# Fitting an antibody to a basic surface on ribosomal protein L13

This site on 50S ribosomal protein L13 poses a mixed chemical problem. Its loops are rich in arginine and lysine, whose long, flexible side chains are well hydrated, and among them lie aromatic rings and exposed backbone. A binder has to cover the nonpolar surface while compensating the polar groups it takes out of water.

Target sequence: MTIIKTHTGTVITKDGPQVKKLHQTVRMWVVGKNEFYHKGTGRRHFAENTRRRLLLDTIKPIGVKHV

Starting antibody Fv: VH: QVQLQESGPGLVKPSETLSLTCTVSGGSSSSSIYYIGWIRQPPGKGLEWIGSIDSSGFTDYNPSLKSRVTISVDTSKNQFSLKMNSMTAADTAVYYCARIYIFRYENDDDDRTAVFAYWGQGTLVTVSS VL: QSALTQPPSVSGAPGQRVAISCTGSSAGSFENMDFHWYQQLPRTAPKLLIYGNDRPPSGVPDRFSGSQSGTSASLVITGLQPEDEADYFCQSWDISLEATVFGTGTKVTVL

Predicted starting complex, target first:
Amino acid sequence: MTIIKTHTGTVITKDGPQVKKLHQTVRMWVVGKNEFYHKGTGRRHFAENTRRRLLLDTIKPIGVKHV
Amino acid sequence: QVQLQESGPGLVKPSETLSLTCTVSGGSSSSSIYYIGWIRQPPGKGLEWIGSIDSSGFTDYNPSLKSRVTISVDTSKNQFSLKMNSMTAADTAVYYCARIYIFRYENDDDDRTAVFAYWGQGTLVTVSS
Amino acid sequence: QSALTQPPSVSGAPGQRVAISCTGSSAGSFENMDFHWYQQLPRTAPKLLIYGNDRPPSGVPDRFSGSQSGTSASLVITGLQPEDEADYFCQSWDISLEATVFGTGTKVTVL
């Protein structure tokens, strides 16, 4: 079952800030394959360093059309 | 060249706390965060992940065990500890520590995978009166 | 409680091909996740055999290969050798459980 993205957020990368689509689990914001960020810190799961991170204060719901 | 050694008591009484240490040697340690996982295997059975910790102390636990497991690190000794409370006969197993390595596909930070690349020999823990 | 199911055993004669399946039990839990494989020889620790679905680390013979489709993975051993008699485990990350999950394990017997 494909999980629908519900939010956007800005990730700091080596190439600068990038906007990513997110969905969530209990503890994580999930971008996709092997790219998860902890909700409490924005730190990447299995991070090799702290430079790549999700900016938690940039997270916004994706708009939903209502009829 | 990366070597891991588990140590601790081989016998634990029911209801008591297991305490194990994993000592990591070899390999480069200077600037990168690295991860250690704890995995157990009951005799004749499969592998169960217990939890993981990085060299900065950040932890991640198997939800089914989290209520009774604590993993910690002493970076001055390159030692990682596992404590598991309320041991029962069902917790009898070989306990492994393993170093998690992150393989990158090409030069893309987003295209990578984490695996248990280096394992200790394991230590048998028996829970018995 | 593993969410990755493997056959309990497979067997083959020397030189033959065996295949080991690793099937995710929940759709969406393993979608777009990598699968890894470990070989465990008798009375030894597991050893990394295949990472990232289909990539062998240095020193692993070409007769070992892996593949992935959807929530399932497969390990194939061609040219089966007596030293391949071991237990084999797949491993992935379950998004829903937020946990590393190992497969149930497969014993390979060389006849």

All structures and changes in binding described here are computed, with nothing measured at the bench. Numbering runs sequentially along each chain and follows no antibody convention.

In the starting model, heavy-chain Y35, I100, I102 and A114 surround target F46, and light-chain W93 lies against target F36 and H45. Heavy-chain D54 pairs with target R43, while heavy-chain D60 and light-chain E98 share target R27. Each variant is made from, and compared with, the best design so far, which is called the incumbent.

## Heavy-chain R112T

Heavy-chain R112T, in CDR-H3, is expected to enhance affinity, and the variant becomes the incumbent. The arginine hydrogen-bonds to the backbone of target F46 but lies against target R44, bringing like charges together. Threonine gives up those contacts and keeps the backbone hydrogen bond to target N34, while heavy-chain D110 takes over from its neighbour D109 in bonding to R44. Relief of repulsion or crowding is a plausible cause.

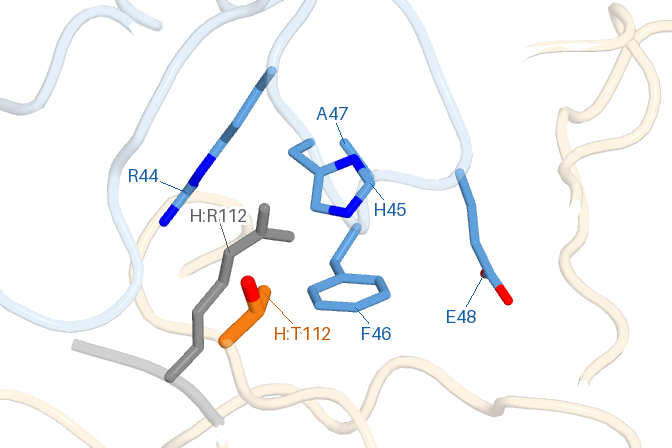
Heavy-chain R112T beside target R44 through E48, with the old side chain gray, the new one orange and the target blue. Only one of the repeated predictions is pictured each time, with dashes for its possible hydrogen bonds; a bond that most other predictions lack is treated as absent in the text.

## Heavy-chain S56Q

In CDR-H2, heavy-chain S56Q is also expected to enhance affinity and is carried forward. Serine and glutamine each hydrogen-bond to target R43, so the local contact does little to explain the gain. Farther away, the starting design's salt bridge from heavy-chain R104 to target E48 reappears and may contribute.

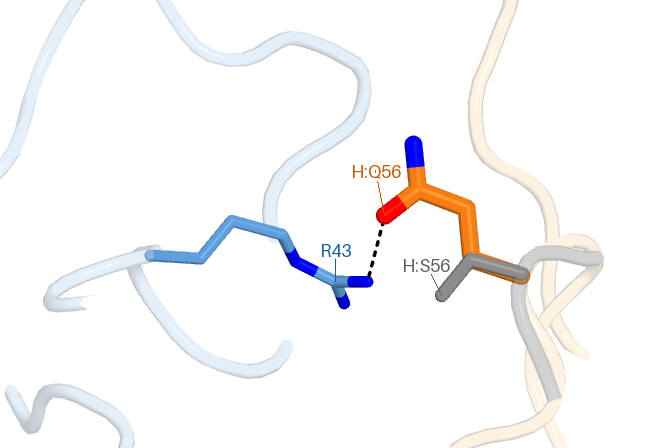
Heavy-chain S56Q with target R43.

## Heavy-chain T59A and T112R, light-chain W93F

Combining heavy-chain T59A and T112R with light-chain W93F is expected to reduce affinity, so the incumbent stays. Position 59 in CDR-H2 loses its backbone hydrogen bond to target R27. The restored arginine forms a salt bridge with target E48 but again sits against target R44. In CDR-L3, phenylalanine holds target F36 and releases H45 and F46. This variant alone cannot apportion the loss.

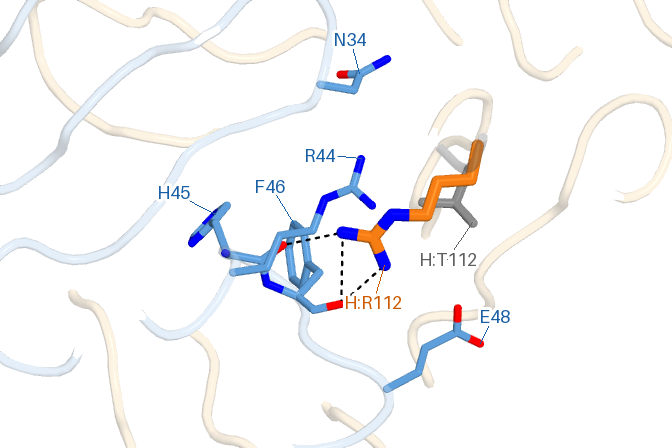
Heavy-chain T112R among target N34, R44, H45, F46 and E48.

## Light-chain W93F

On its own, light-chain W93F is expected to reduce affinity, and tryptophan is retained. The indole spans target F36, H45 and F46, whereas the smaller ring here reaches only F36 and H45. Heavy-chain Y35 also loses its hydrogen bond to the F46 backbone. Tryptophan's breadth probably matters because it joins the target's strand and loop aromatics into one buried patch.

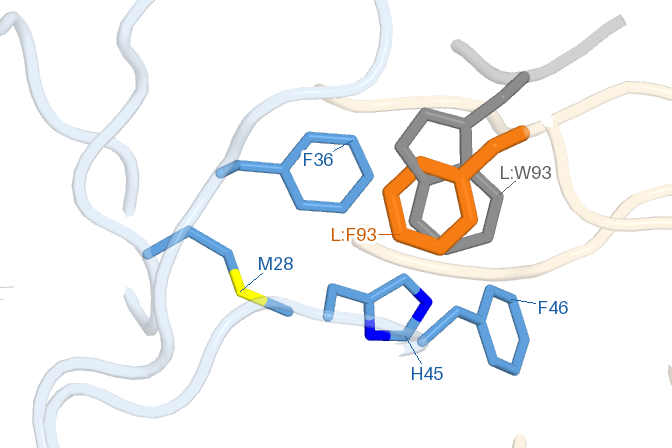
Light-chain W93F with target M28, F36, H45 and F46.

## Heavy-chain S31G and Q56Y, light-chain F30G

Together, heavy-chain S31G and Q56Y and light-chain F30G are expected to enhance affinity, and all three enter the incumbent. Tyrosine replaces the hydrogen bond to target R43 with packing, a common arrangement between an aromatic ring and arginine. Heavy-chain position 31 in CDR-H1 has no persistent target contact before or after, and the new CDR-L1 glycine only grazes target M1 and I3. The glycines might let their loops settle differently, but no single substitution can be credited.

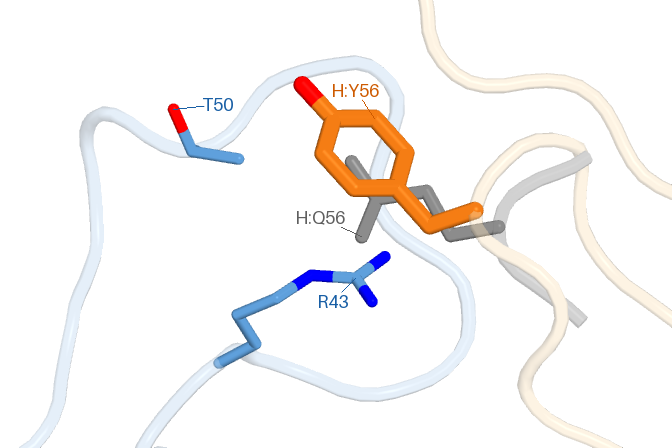
Heavy-chain Q56Y near target R43 and T50.

## Heavy-chain S32R

Heavy-chain S32R is expected to leave affinity about the same and is not adopted. Either residue at this CDR-H1 position merely brushes target E48. No salt bridge forms, a reminder that opposite charges can be neighbours without pairing.

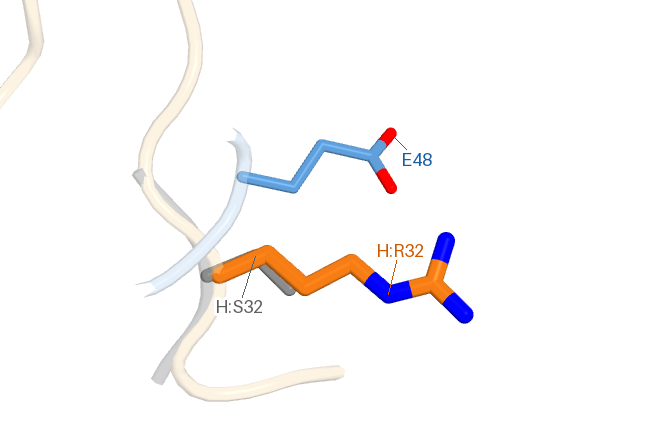
Heavy-chain S32R with target E48.

## Heavy-chain D111Y

Little change in affinity is expected from heavy-chain D111Y, so aspartate stays. In CDR-H3, the tyrosine turns a glancing contact with target N34 into real packing. Covering a small polar side chain presumably offers little hydrophobic reward.

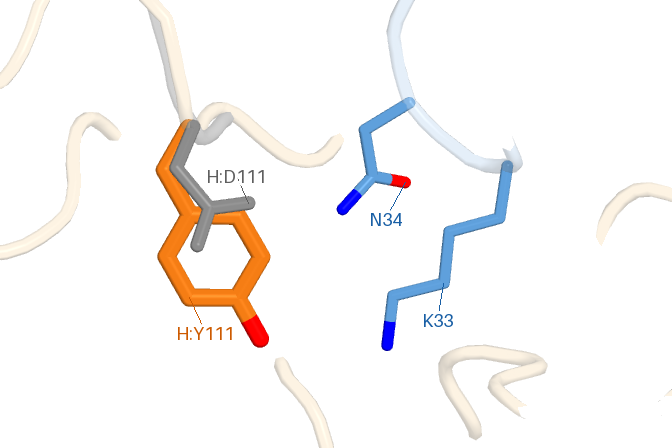
Heavy-chain D111Y beside target K33 and N34.

## Heavy-chain T112Y

The heavy-chain T112Y substitution is expected to reduce affinity and is dropped. Tyrosine keeps the backbone bond to target N34, hydrogen-bonds to target R44, and rests against R44 and F46, so the contacts alone do not explain the loss. Both arginine and tyrosine touch more of the target than threonine and fare worse. Since tyrosine is neutral, repulsion cannot be the whole story, and this part of CDR-H3 may simply suit a compact residue.

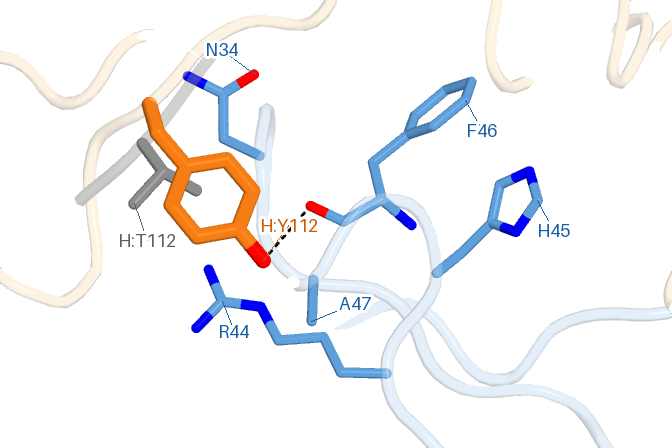
Heavy-chain T112Y with target N34 and R44 through A47.

## Heavy-chain D54N, I102T and Y105R

A variant carrying heavy-chain D54N, I102T and Y105R is expected to reduce affinity, leaving the incumbent in place. Neutralising position 54 in CDR-H2 removes the salt bridge to target R43. In CDR-H3, T102 gains hydrogen bonds with target F46 and E48 but loses isoleucine's packing against F46, and R105 brings a positive charge near target K33. The backbone pairing of heavy-chain I33 with E48 also goes. Any of these could contribute.

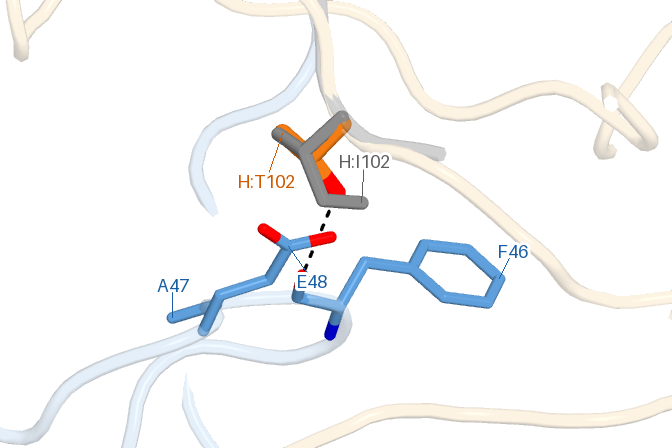
Heavy-chain I102T beside target F46, A47 and E48.

## Heavy-chain Y35H

With heavy-chain Y35H, predicted affinity is essentially unchanged, and the incumbent keeps tyrosine. Histidine in this CDR-H1 position still lies against target F46 and bonds to the backbone of target A47. The hydrogen bond to the F46 backbone is lost, which suggests that it is dispensable while the other contacts hold.

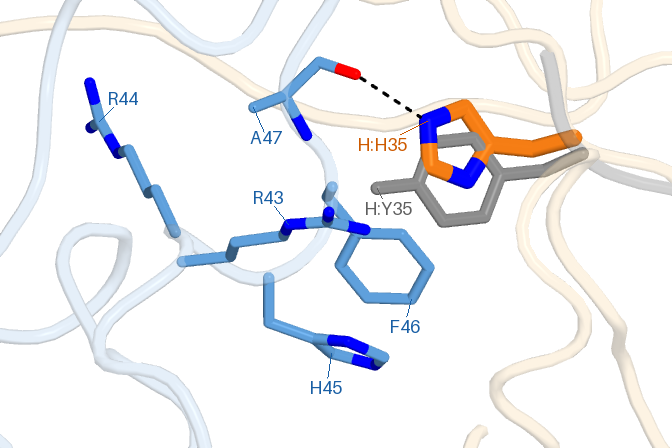
Heavy-chain Y35H along target R43 through A47.

## Light-chain E31T

Light-chain E31T, in CDR-L1, is expected to be neutral for affinity and is left behind. Glutamate forms a salt bridge with target K5 and rests on target G32, while threonine only skims target M1. The ion pair may earn little more than it costs in lost hydration.

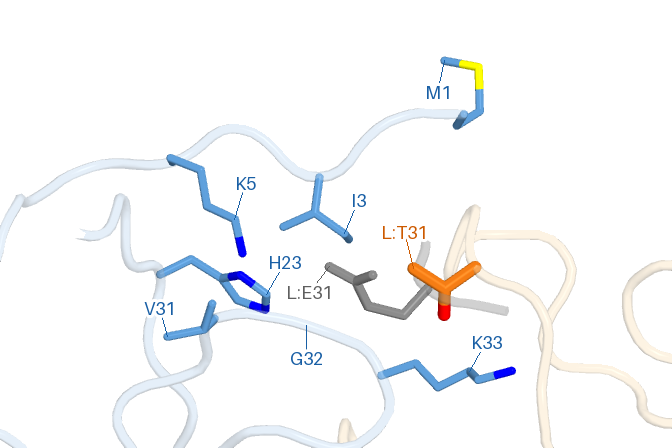
Light-chain E31T with target residues including M1, K5 and G32.

## Heavy-chain Y56F

Affinity is expected to hold steady with heavy-chain Y56F, which does not displace the incumbent. Phenylalanine lies against target R43 just as tyrosine does, so the hydroxyl appears unnecessary.

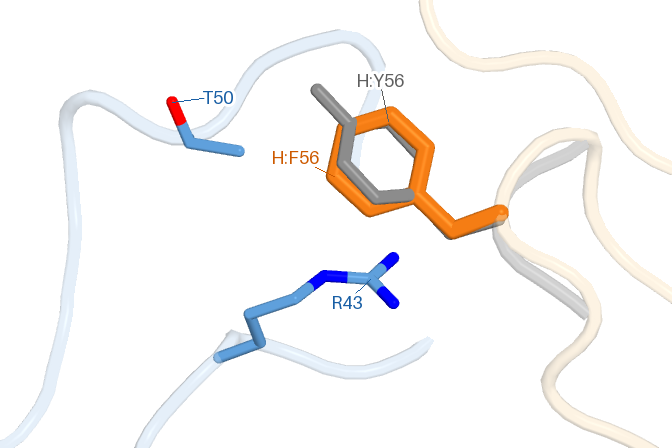
Heavy-chain Y56F near target R43 and T50.

## Heavy-chain Y56D

Heavy-chain Y56D likewise leaves expected affinity about level, and tyrosine remains. Aspartate exchanges packing on target R43 for a salt bridge with it. Arginine offers both a flat surface and a charge, and here a ring and a carboxylate seem to be comparable partners.

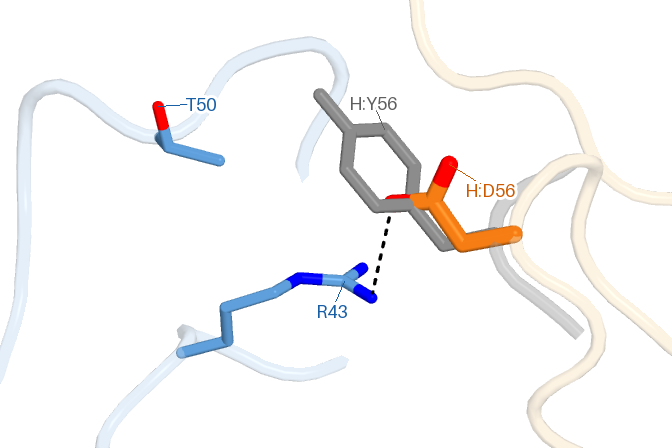
Heavy-chain Y56D with target R43 and T50.

## Heavy-chain Y105I and A114F, light-chain E98I

Heavy-chain Y105I and A114F, joined by light-chain E98I, are expected to reduce affinity and are not kept. In CDR-L3, glutamate hydrogen-bonds to target T25 and the backbone of V26 and R27, and pairs with the R27 charge. Isoleucine can do none of this and instead touches target M28 and F36. In CDR-H3, F114 spreads across target N34, F36 and F46 as light-chain W93 loses F36, while I105 has no lasting contact. The lost polar network is a likely cause, though it is not isolated.

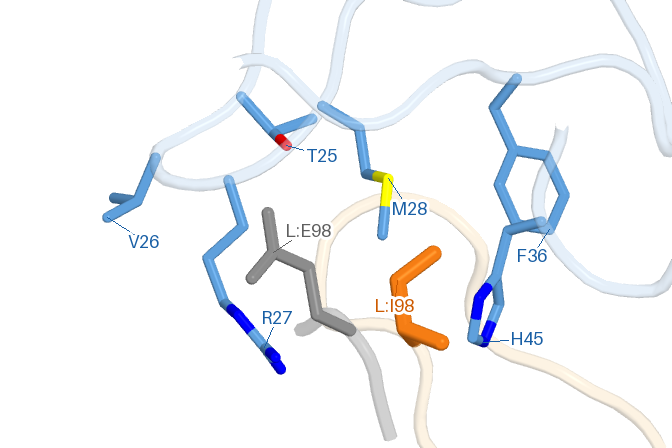
Light-chain E98I with target T25 through M28, F36 and H45.

## Heavy-chain F58G

Heavy-chain F58G is expected to reduce affinity, so phenylalanine stays. This CDR-H2 ring nestles among target R27, M28, H38 and H45, and glycine holds none of them. Its heavy-chain neighbours suffer too, as Y56 leaves target R43 and T59 loses its backbone bond to R27. The ring probably both fills a hollow and positions the loop.

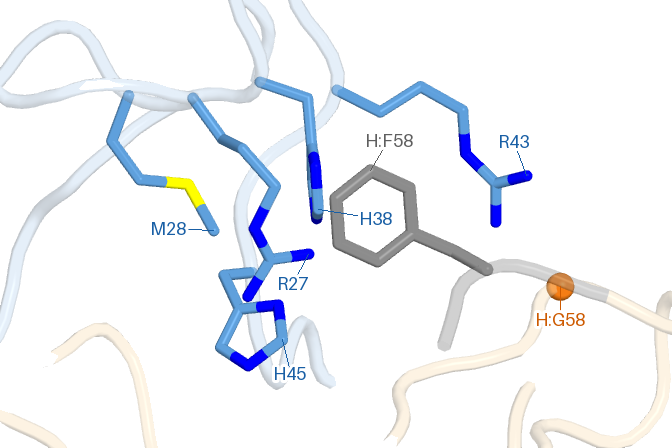
Heavy-chain F58G among target R27, M28, H38, R43 and H45.

## Light-chain D34E

For light-chain D34E, no appreciable shift in affinity is expected, and the incumbent stands. The longer acid in CDR-L1 keeps the hydrogen bond to target N34 but rests against target K33 instead of forming a salt bridge. That particular ion pair seems replaceable.

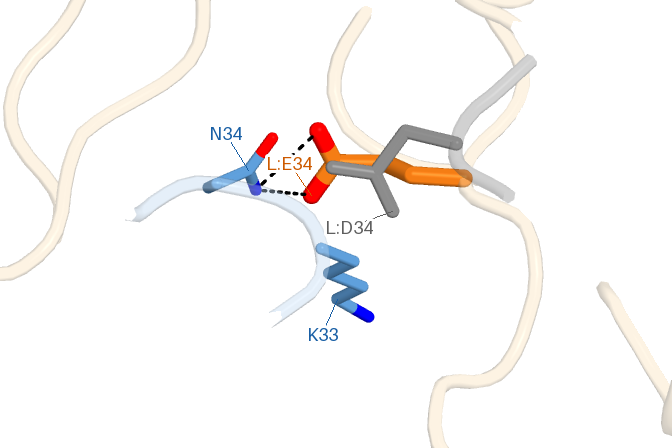
Light-chain D34E beside target K33 and N34.

## Heavy-chain Y35W and I102V, light-chain I95Q

Introducing heavy-chain Y35W and I102V with light-chain I95Q is expected to reduce affinity, and the variant is set aside. Heavy-chain W35 keeps the same contacts that histidine manages without penalty, although it is bulkier. The shorter heavy-chain V102 no longer reaches target F46, and Q95 in CDR-L3 holds target V30 but loses F36. Heavy-chain I33 also loses its backbone pairing with target E48. Thinner cover over the target's aromatics is a reasonable reading, but the substitutions cannot be separated.

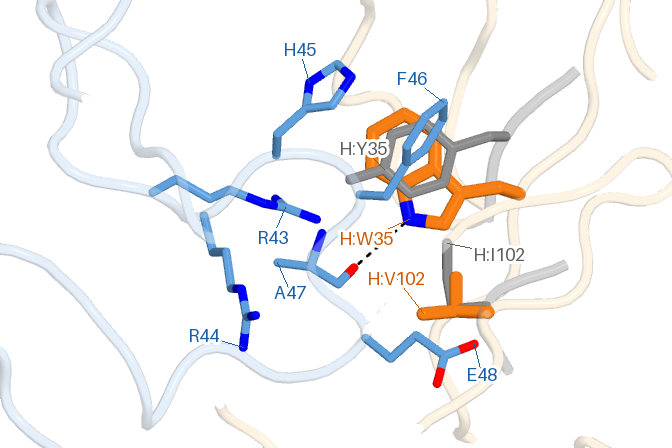
Heavy-chain Y35W and I102V along target R43 through E48.

## Heavy-chain S31G, S56Y and R112T with light-chain F30G

The best design overall carries heavy-chain S31G, S56Y (by way of glutamine) and R112T, plus light-chain F30G. Together they are expected to enhance affinity greatly over the starting antibody, although the modelled interface is only moderately confident.

Final sequence: VH: QVQLQESGPGLVKPSETLSLTCTVSGGSSSGSIYYIGWIRQPPGKGLEWIGSIDSYGFTDYNPSLKSRVTISVDTSKNQFSLKMNSMTAADTAVYYCARIYIFRYENDDDDTTAVFAYWGQGTLVTVSS VL: QSALTQPPSVSGAPGQRVAISCTGSSAGSGENMDFHWYQQLPRTAPKLLIYGNDRPPSGVPDRFSGSQSGTSASLVITGLQPEDEADYFCQSWDISLEATVFGTGTKVTVL

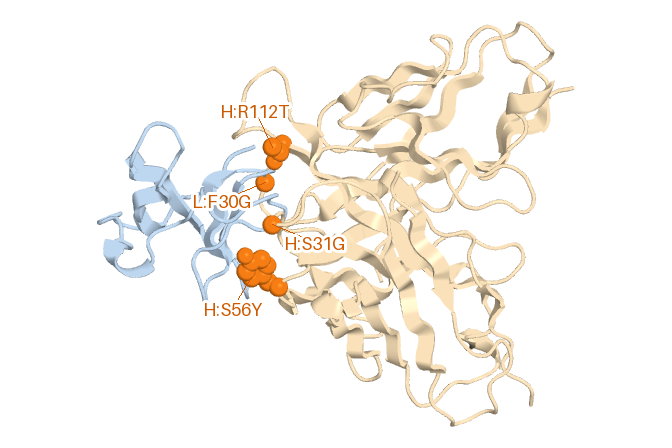
The whole final complex, with the target pale blue, the binder pale orange and side chains that differ from the start as orange spheres.

## What this target wants from a binder

The predictions favor broad aromatic cover of the patch formed by target M28, F36, H38, H45 and F46. Tryptophan at light-chain 93 and phenylalanine at heavy-chain 58 have the clearest support, since shrinking either alone lowers predicted affinity. Isoleucines at heavy-chain 102 and light-chain 95 appear to complete that cover, though the evidence comes from combined substitutions. Heavy-chain 35 accepts tyrosine or histidine.

Around this core, the models favor acids at heavy-chain 54, facing target R43, and light-chain 98, gripping target T25 through R27, again on the evidence of combinations. Heavy-chain 56 can meet R43 with tyrosine, phenylalanine or aspartate. The salt bridges from CDR-L1 to target K5 and K33 each seem less important.

At heavy-chain 112, beside target R44, the predictions prefer compact threonine to arginine or tyrosine. They argue against adding bulk there, trimming the hydrophobic core or removing well-connected acids, and they give no reason to assume that extra contacts alone will improve a design.